# Mutating a minibinder against a bacterial peptidase

The target was a bacterial peptidase: MGFILLEGGNEFQGQLQAVDRHALTLGGGPGTPVRILPAAAAPDGNHRRAGENGVRWFQGLGATNVRAVAVIDRTSADRADLAAEIEAARLVFLLGGFPGYLAETLEATRCCQALLSAFRNGAVIAGSSAGAMVVCGHYFDPGAGRLRKGLGLVQGICVLPHYERIKSAWVEKIGRLPPDHALLGIDDETGLLNDDPGGLWSVHGKGAATLYTPAGPAVFRPGQRFHLPVSVASDS

The starting binder had this sequence: MKKNYVSVDLEWIRWMVNQAGNDPKLVKLFDKLKKKFRELRDNENSSDEIEEFEKLLDKVYEKIGELLEEKIKKKKK

Predicted structure:
């Protein structure tokens, strides 16, 4: 299994430099294949520009094999050639935008299977905002107004992006999660990475991670580490 | 390095505007945000233009937060 990087938003800038560079190193360093998936940005027509910005960002971090993969709808997500590019990637970065659209675009497609295969083969899977939400067990889909099942690369977690902006509003409106799920608020310019020994998550960047457990909210700042809640009667 | 890119989760903001009751002033502010986003998306932009957008985005979020906090306080009373 590879690694997961969850970012709260405002990707490809500022204090995310160190954790994004570290993700590149985990993938294999400068020459390793980096692929940016812009699908979440397609509904507002921003996918090309957002993808190009991600390419420039990773090139600035030293990446020499970085491309945006033109996965923008279900048809492109089922193209075998695009799936092959994703499967061979060592770092796959899912952009923000529309979480429901991202999930629906990938569902039951060759590119989704390629993403999961890359992760099983040790790739880093990174996501910002919608991308961070969809890789988890469940996400709140603002378009549908309800919780939906995600890709499940990180179980028992529902990510709240841009958390510092209206945090009390999120809790009030999203707090009806299933009992086996925890809310995980991630501030802008903030990344959570699970590459520590023992499966700990570390906080990087500008802001904080806020984990809601039965004991209440716990706030973790850059440099700190934490465990995700463990369900009783685990079979893992 | 000069910023020439904006990222905004318009679907999240639309949902939050709805949760805040579709306040007419907030809806107008959100309409301005959407229009400015499309202009920036479609053109090369200066750092000043991007900063102006980010200030508008902050105002939208701030107004959403104020309205939602007011609703939460009323429910608890």
């Amino acid at each position: 299994m590879g690694f997961i990087l969850l970012e709260g938003g405002n990707e490809f800038q500022g204090q995310l430099q160190a954790v994004d560079r570290h993700a590149l190193t985990l993938g294999g360093g400068p020459g390793t294949p980096v692929r940016i998936l812009p699908a979440a940005a397609a509904p507002d027509g921003n996918h090309r520009r957002a993808g190009e910005n991600g390419v420039r960002w990773f090139q600035g971090l030293g990446a020499t094999n970085v491309r945006a993969v033109a996965v923008i709808d279900r048809t492109s997500a089922d193209r075998a050639d695009l799936a092959a590019e994703i499967e061979a990637a060592r770092l796959v970065f899912l952009l923000g935008g529309f979480p429901g659209y991202l999930a629906e675009t990938l569902e039951a497609t060759r590119c989704c299977q390629a993403l999961l295969s890359a992760f099983r083969n040790g790739a880093v899977i990174a996501g910002s905002s919608a991308g961070a939400m969809v890789v988890c067990g469940h996400y709140f889909d603002p378009g549908a107004g309800r919780l939906r099942k995600g890709l499940g690369l990180v179980q028992g977690i529902c990510v709240l992006p841009h958390y510092e902006r209206i945090k009390s509003a999120w809790v009030e409106k999203i707090g009806r999660l299933p009992p086996d799920h925890a809310l995980l608020g991630i501030d802008d310019e903030t990344g959570l990475l699970n590459d520590d020994p023992g499966g700990l998550w570390s906080v990087h960047g500008k802001g904080a991670a806020t984990l809601y457990t039965p004991a209440g909210p716990a706030v973790f700042r850059p440099g700190q580490r934490f465990h995700l809640p463990v369900s009783v009667a685990s079979d893992s | 390095m000069k910023k020439n890119y904006v990222s905004v989760d318009l679907e999240w903001i639309r949902w939050m505007v709805n949760q805040a009751g579709n306040d007419p002033k907030l809806v107008k502010l959100f309409d301005k945000l959407k229009k400015k986003f499309r202009e920036l998306r479609d053109n090369e932009n200066s750092s000043d233009e991007i900063e102006e957008f980010e200030k508008l985005l902050d105002k939208v979020y701030e107004k959403i937060g104020e309205l939602l906090e007011e609703k939460i306080k009323k429910k608890k009373k």

All structures and binding effects described here were computed, and none was measured.

## The N-terminal loop and first helix

Round 1 introduced Y5E/L10M, and predicted affinity was essentially unchanged, so the starting design remained the reference. The binder's Y5 had hydrogen-bonded to target E11 and lain against R49, A50 and N53. Glutamate gave up E11 and A50 but formed salt bridges with R49 and R56, perhaps an even trade. Binder M10 only grazed the target.

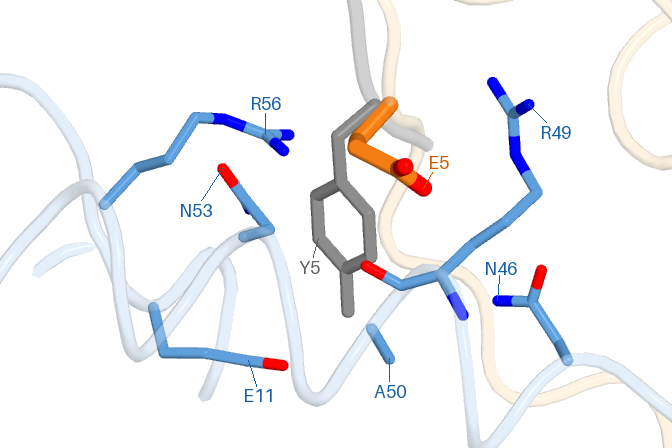
Y5E near target E11, R49, N53 and R56, with the old side chain gray, the new one orange and target residues blue. Only one of the repeated predictions is pictured each time, with dashes for its possible hydrogen bonds; some don't hold up in repeat predictions, and the text doesn't count them.

Round 2 tried S7V/W12L, which gave higher predicted affinity and became the reference. Valine replaced serine's hydrogen bond to target E11 with close contact against E11 and G96. Tryptophan had spanned target M133, F140, P142, P161 and W170, whereas leucine held mainly to P142. Binder Y5 and N45 gained hydrogen bonds to target N46 and R49, respectively. Neither mutation could be credited alone.

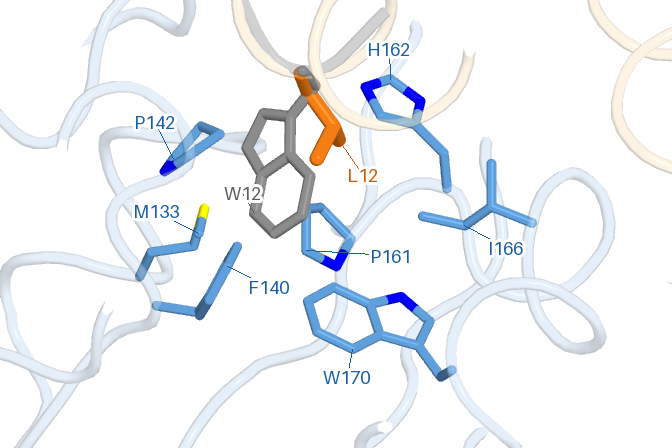
W12L beside target M133, F140, P142, P161 and W170.

## The arginine-bearing helix and neighbouring loops

With Y5D/F37I/L40I in round 3, predicted affinity was much lower. Aspartate still reached target R49 and N53 but lost N46 and A50. Binder I37 gave up phenylalanine's contacts with target D44 and N46, and the backbone hydrogen bonds from binder positions 40 and 43 to R49 disappeared. The binder also settled differently, suggesting that this edge had helped position it.

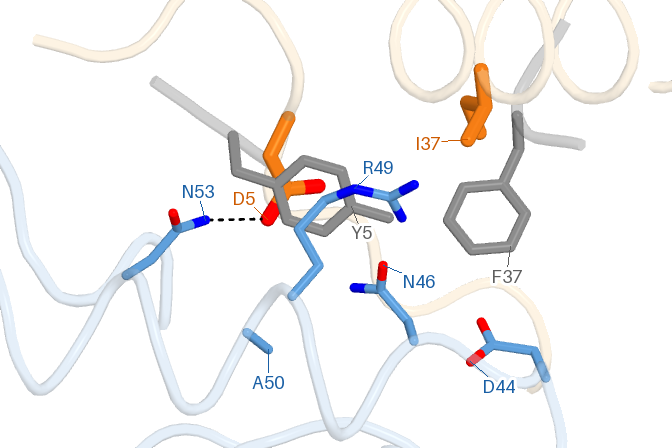
Y5D and F37I near target D44, N46, R49 and N53.

Round 4, D9T/Y61L, left predicted affinity far lower than the reference. The binder's D9 had hydrogen-bonded to target S129, H162 and the G97 backbone. Threonine, lacking the carboxylate, retained only G97. Leucine at binder position 61 kept target R165 but lost I166. Either loss could have mattered.

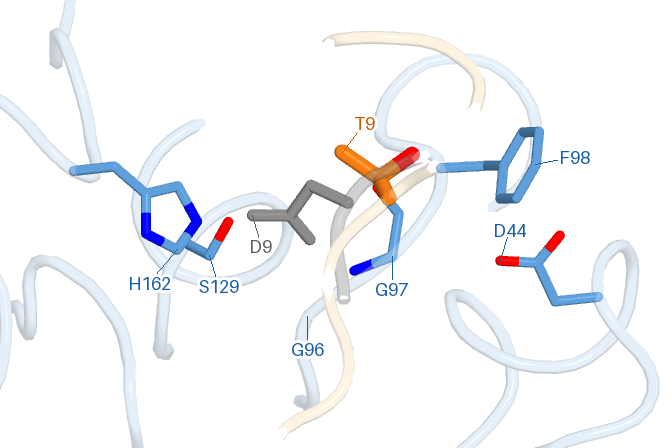
D9T beside target G97, S129 and H162.

For L10G/R14K/Y61K in round 5, predicted affinity was much lower. Lysine 61 hydrogen-bonded to target N10 and H162 and formed a salt bridge with D188, but lost tyrosine's contact with I166. Binder positions 10 and 14 hardly engaged the target before or after. Burying a charge may have been costly, or glycine may have loosened the first helix.

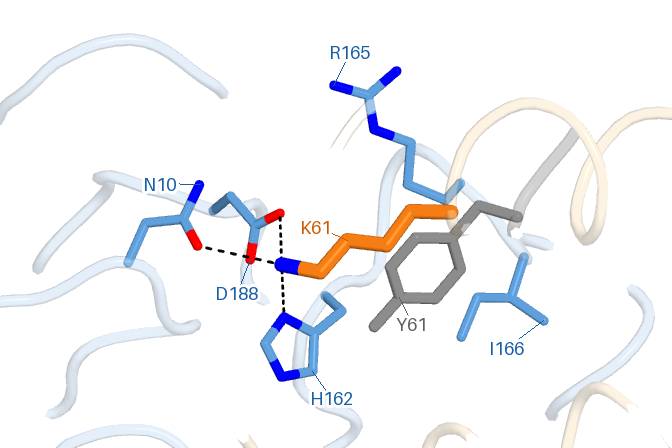
Y61K among target N10, H162, R165, I166 and D188.

Round 6 brought Y5L/M16F/D58S, and predicted affinity was higher, making this the new reference. Binder L5 lay against target R49 and made a backbone hydrogen bond to N53, while binder V7 gained one to target E11. Phenylalanine 16 touched target W170 as well as I166, a suitable setting for an aromatic ring. Serine 58 replaced a salt bridge to target R165 with a hydrogen bond. Their separate contributions were unresolved.

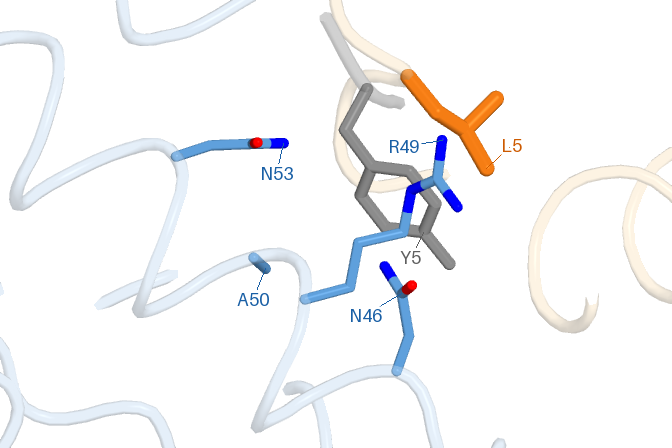
Y5L beside target N46, R49, A50 and N53.

Predicted affinity for round 7, L5I/S58A/I64Q, was lower. Isoleucine 5 kept the backbone bond to target N53 but no longer rested against R49, and binder V7 lost its bond to target E11. Alanine 58 had no hydroxyl to offer target R165, and polar glutamine 64 left the hydrophobic I166. Several small losses may have added up.

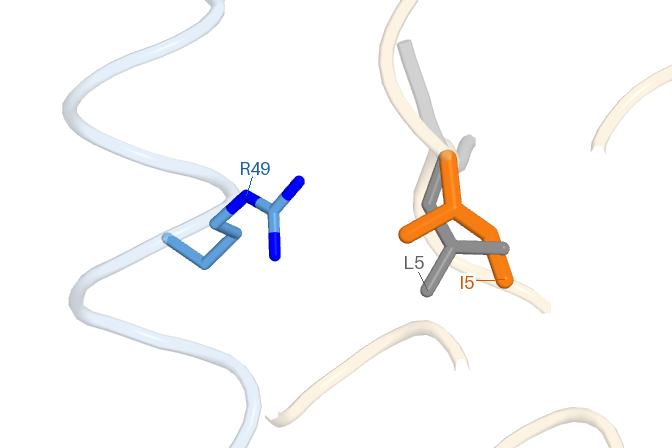
L5I next to target R49.

## Around the target's S129 and W170

Round 8 tested D9E/K75E, with no clear change in predicted affinity, and the reference stayed. The longer glutamate 9 still hydrogen-bonded to target S129 and also bonded to the G97 backbone, although it now touched H162 without a hydrogen bond. Binder E75 added a salt bridge to target K173. Retaining a carboxylate plausibly preserved what position 9 supplied.

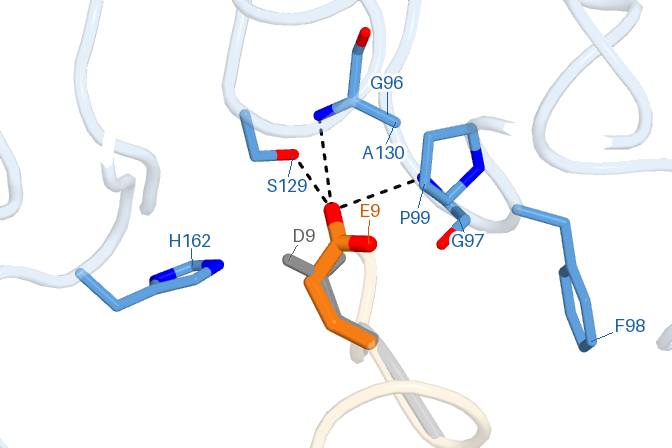
D9E near target G97, S129 and H162.

In round 9, L12F/N43R/I72M resulted in lower predicted affinity. Binder L12 had touched target P142 and W170, and phenylalanine extended this to P99, M133 and P161. Binder R43 kept the backbone bond to target R49, and M72 kept A169 and E172. The contacts did not explain the decline, although round 2 had also favored the design with a smaller residue at position 12.

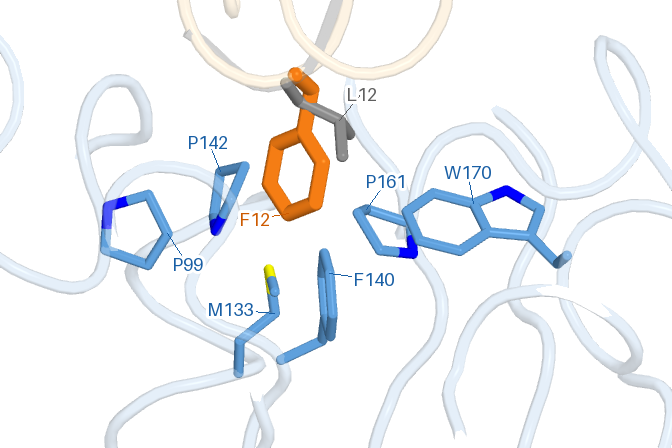
L12F among target P99, M133, P142, P161 and W170.

Round 10 combined V7D/F16M/E44P, and predicted affinity was far lower. Aspartate 7 lost valine's backbone bond to target E11 and placed a negative charge beside that glutamate, making repulsion a likely cause. Methionine 16 still touched target I166 and W170. Binder position 44 stayed clear of the target, though proline could have strained its loop.

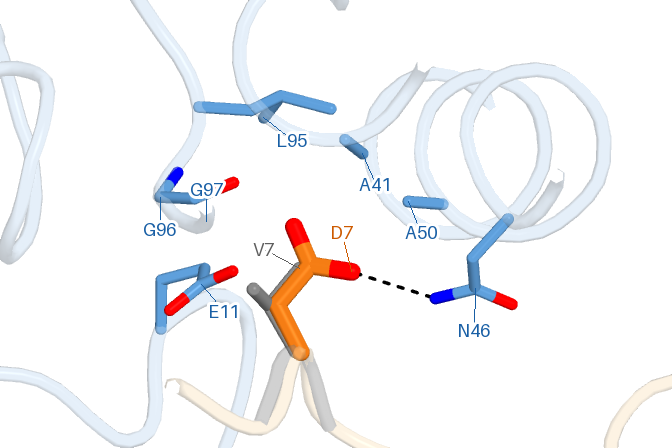
V7D beside target E11 and G96.

Round 11's D9S/E11M/L12I also had much lower predicted affinity. Like threonine earlier, serine 9 held target G97 but lost S129 and H162. Replacing the binder's E11 with methionine removed a like-charge pairing with target D141, but sacrificed contact with P142 and G143. Isoleucine 12 retained leucine's partners. The repeated pattern at position 9 implicated the missing carboxylate without isolating it.

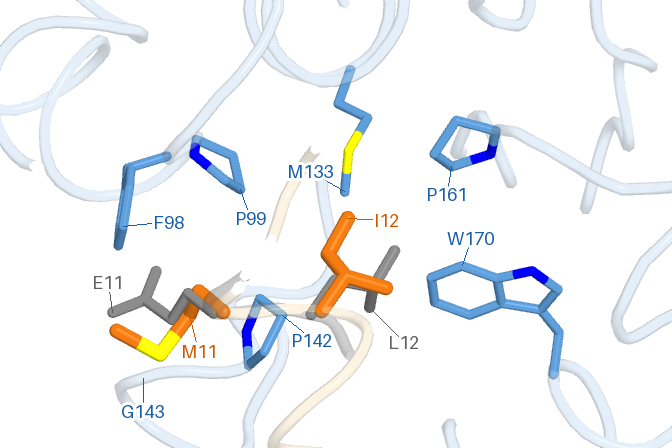
E11M and L12I near target F98, P142, G143 and W170.

## The rim and the flanking helices

After K71L/K75E in round 12, predicted affinity was about the same, and neither mutation was kept. Binder position 71 made no lasting contact as either residue, while E75 again paired with target K173. Such a peripheral salt bridge may gain little over leaving both charges in water.

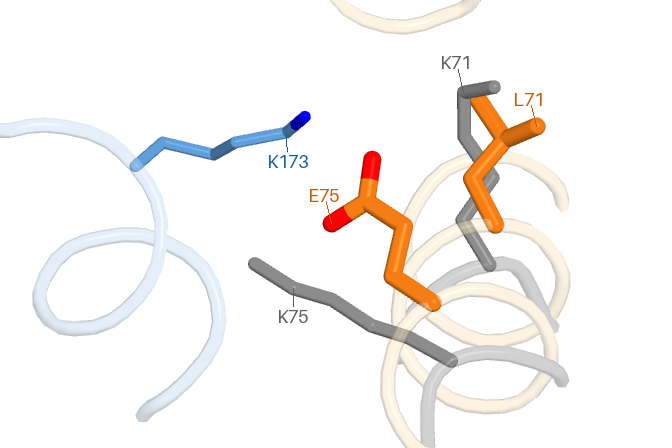
K75E and K71L with target K173.

Round 13, F16M/L40K/I72V, made no appreciable difference to predicted affinity, so the reference stood. Methionine 16 preserved contact with target I166 and W170, suggesting that F16M was not the main problem in round 10. Binder K40 and N45 no longer hydrogen-bonded to target R49, and V72 kept target E172 but lost A169. These losses appeared tolerable.

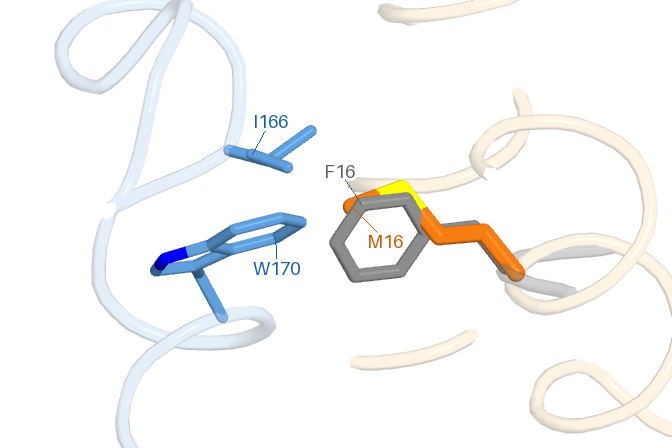
F16M against target I166 and W170.

Predicted affinity with D9E/I64A in round 14 was again level with the reference, which was retained. Glutamate 9 reproduced its hydrogen bonds to target G97 and S129. Alanine 64 scarcely reached target I166, while binder K76 gained a salt bridge to target E172. Isoleucine 64 therefore seemed dispensable, at least in this combination.

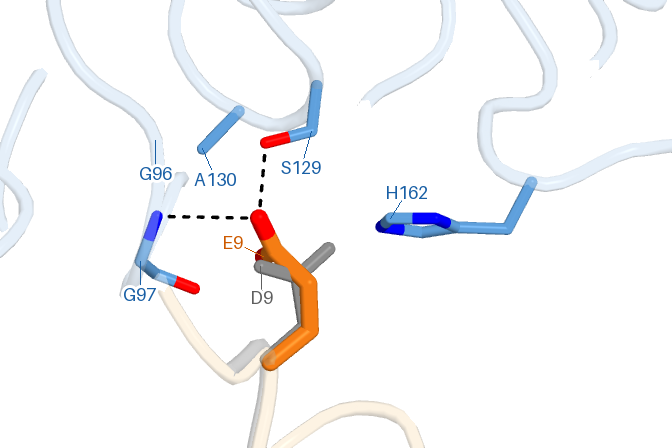
D9E beside target G97, S129 and H162.

Round 15 made L40Q/N43D/N45E, and predicted affinity was much lower. All three binder positions lost their hydrogen bonds to target R49, and binder L5 and V7 lost their backbone bonds to target N53 and E11. Adding acids near an arginine produced no salt bridge. Since round 13 had tolerated losing the bonds from positions 40 and 45, the further losses at position 43 and the N-terminal loop may have mattered more.

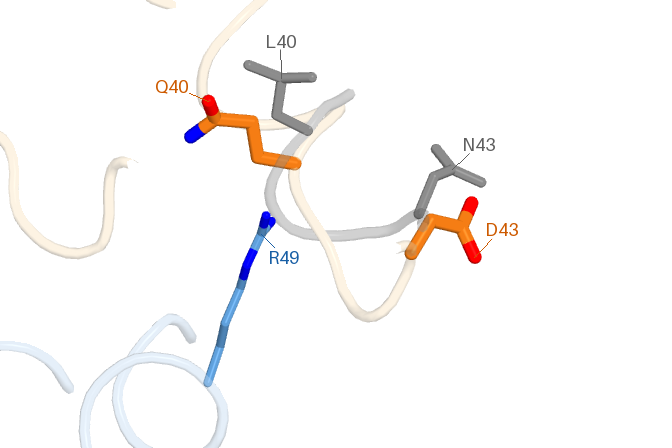
L40Q and N43D near target R49.

## What the target wants from a binder

The best design came from round 6 and carried Y5L/S7V/W12L/M16F/D58S, with a confidently modelled interface and higher predicted affinity than the start: MKKNLVVVDLELIRWFVNQAGNDPKLVKLFDKLKKKFRELRDNENSSDEIEEFEKLLSKVYEKIGELLEEKIKKKKK

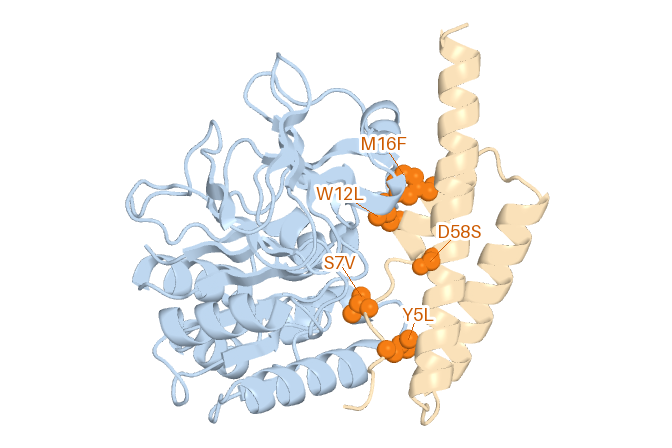
The final complex, with the target pale blue, the binder pale orange and side chains that differ from the start as orange spheres.

The predictions favored a carboxylate, aspartate or glutamate, at binder position 9, facing target S129 and H162. Beside it, they favored leucine at 5 against target R49 and valine at 7 against target E11 and G96. On the hydrophobic patch of target P142, I166 and W170, they favored leucine at binder position 12, phenylalanine or methionine at 16, and tyrosine at 61. Binder W15 also lay here, but was never varied.

The best design also held target D44 and N46 with binder F37, R49 with the backbone around binder N43, and R165 with binder S58. Because mutations came in groups, these preferences remained inferences. The predictions argued against an acid at binder position 7, a short hydroxyl side chain at 9, and broad disruption of the bonds to target R49. Neither extra bulk at position 12 nor an added salt bridge at the rim came with higher predicted affinity.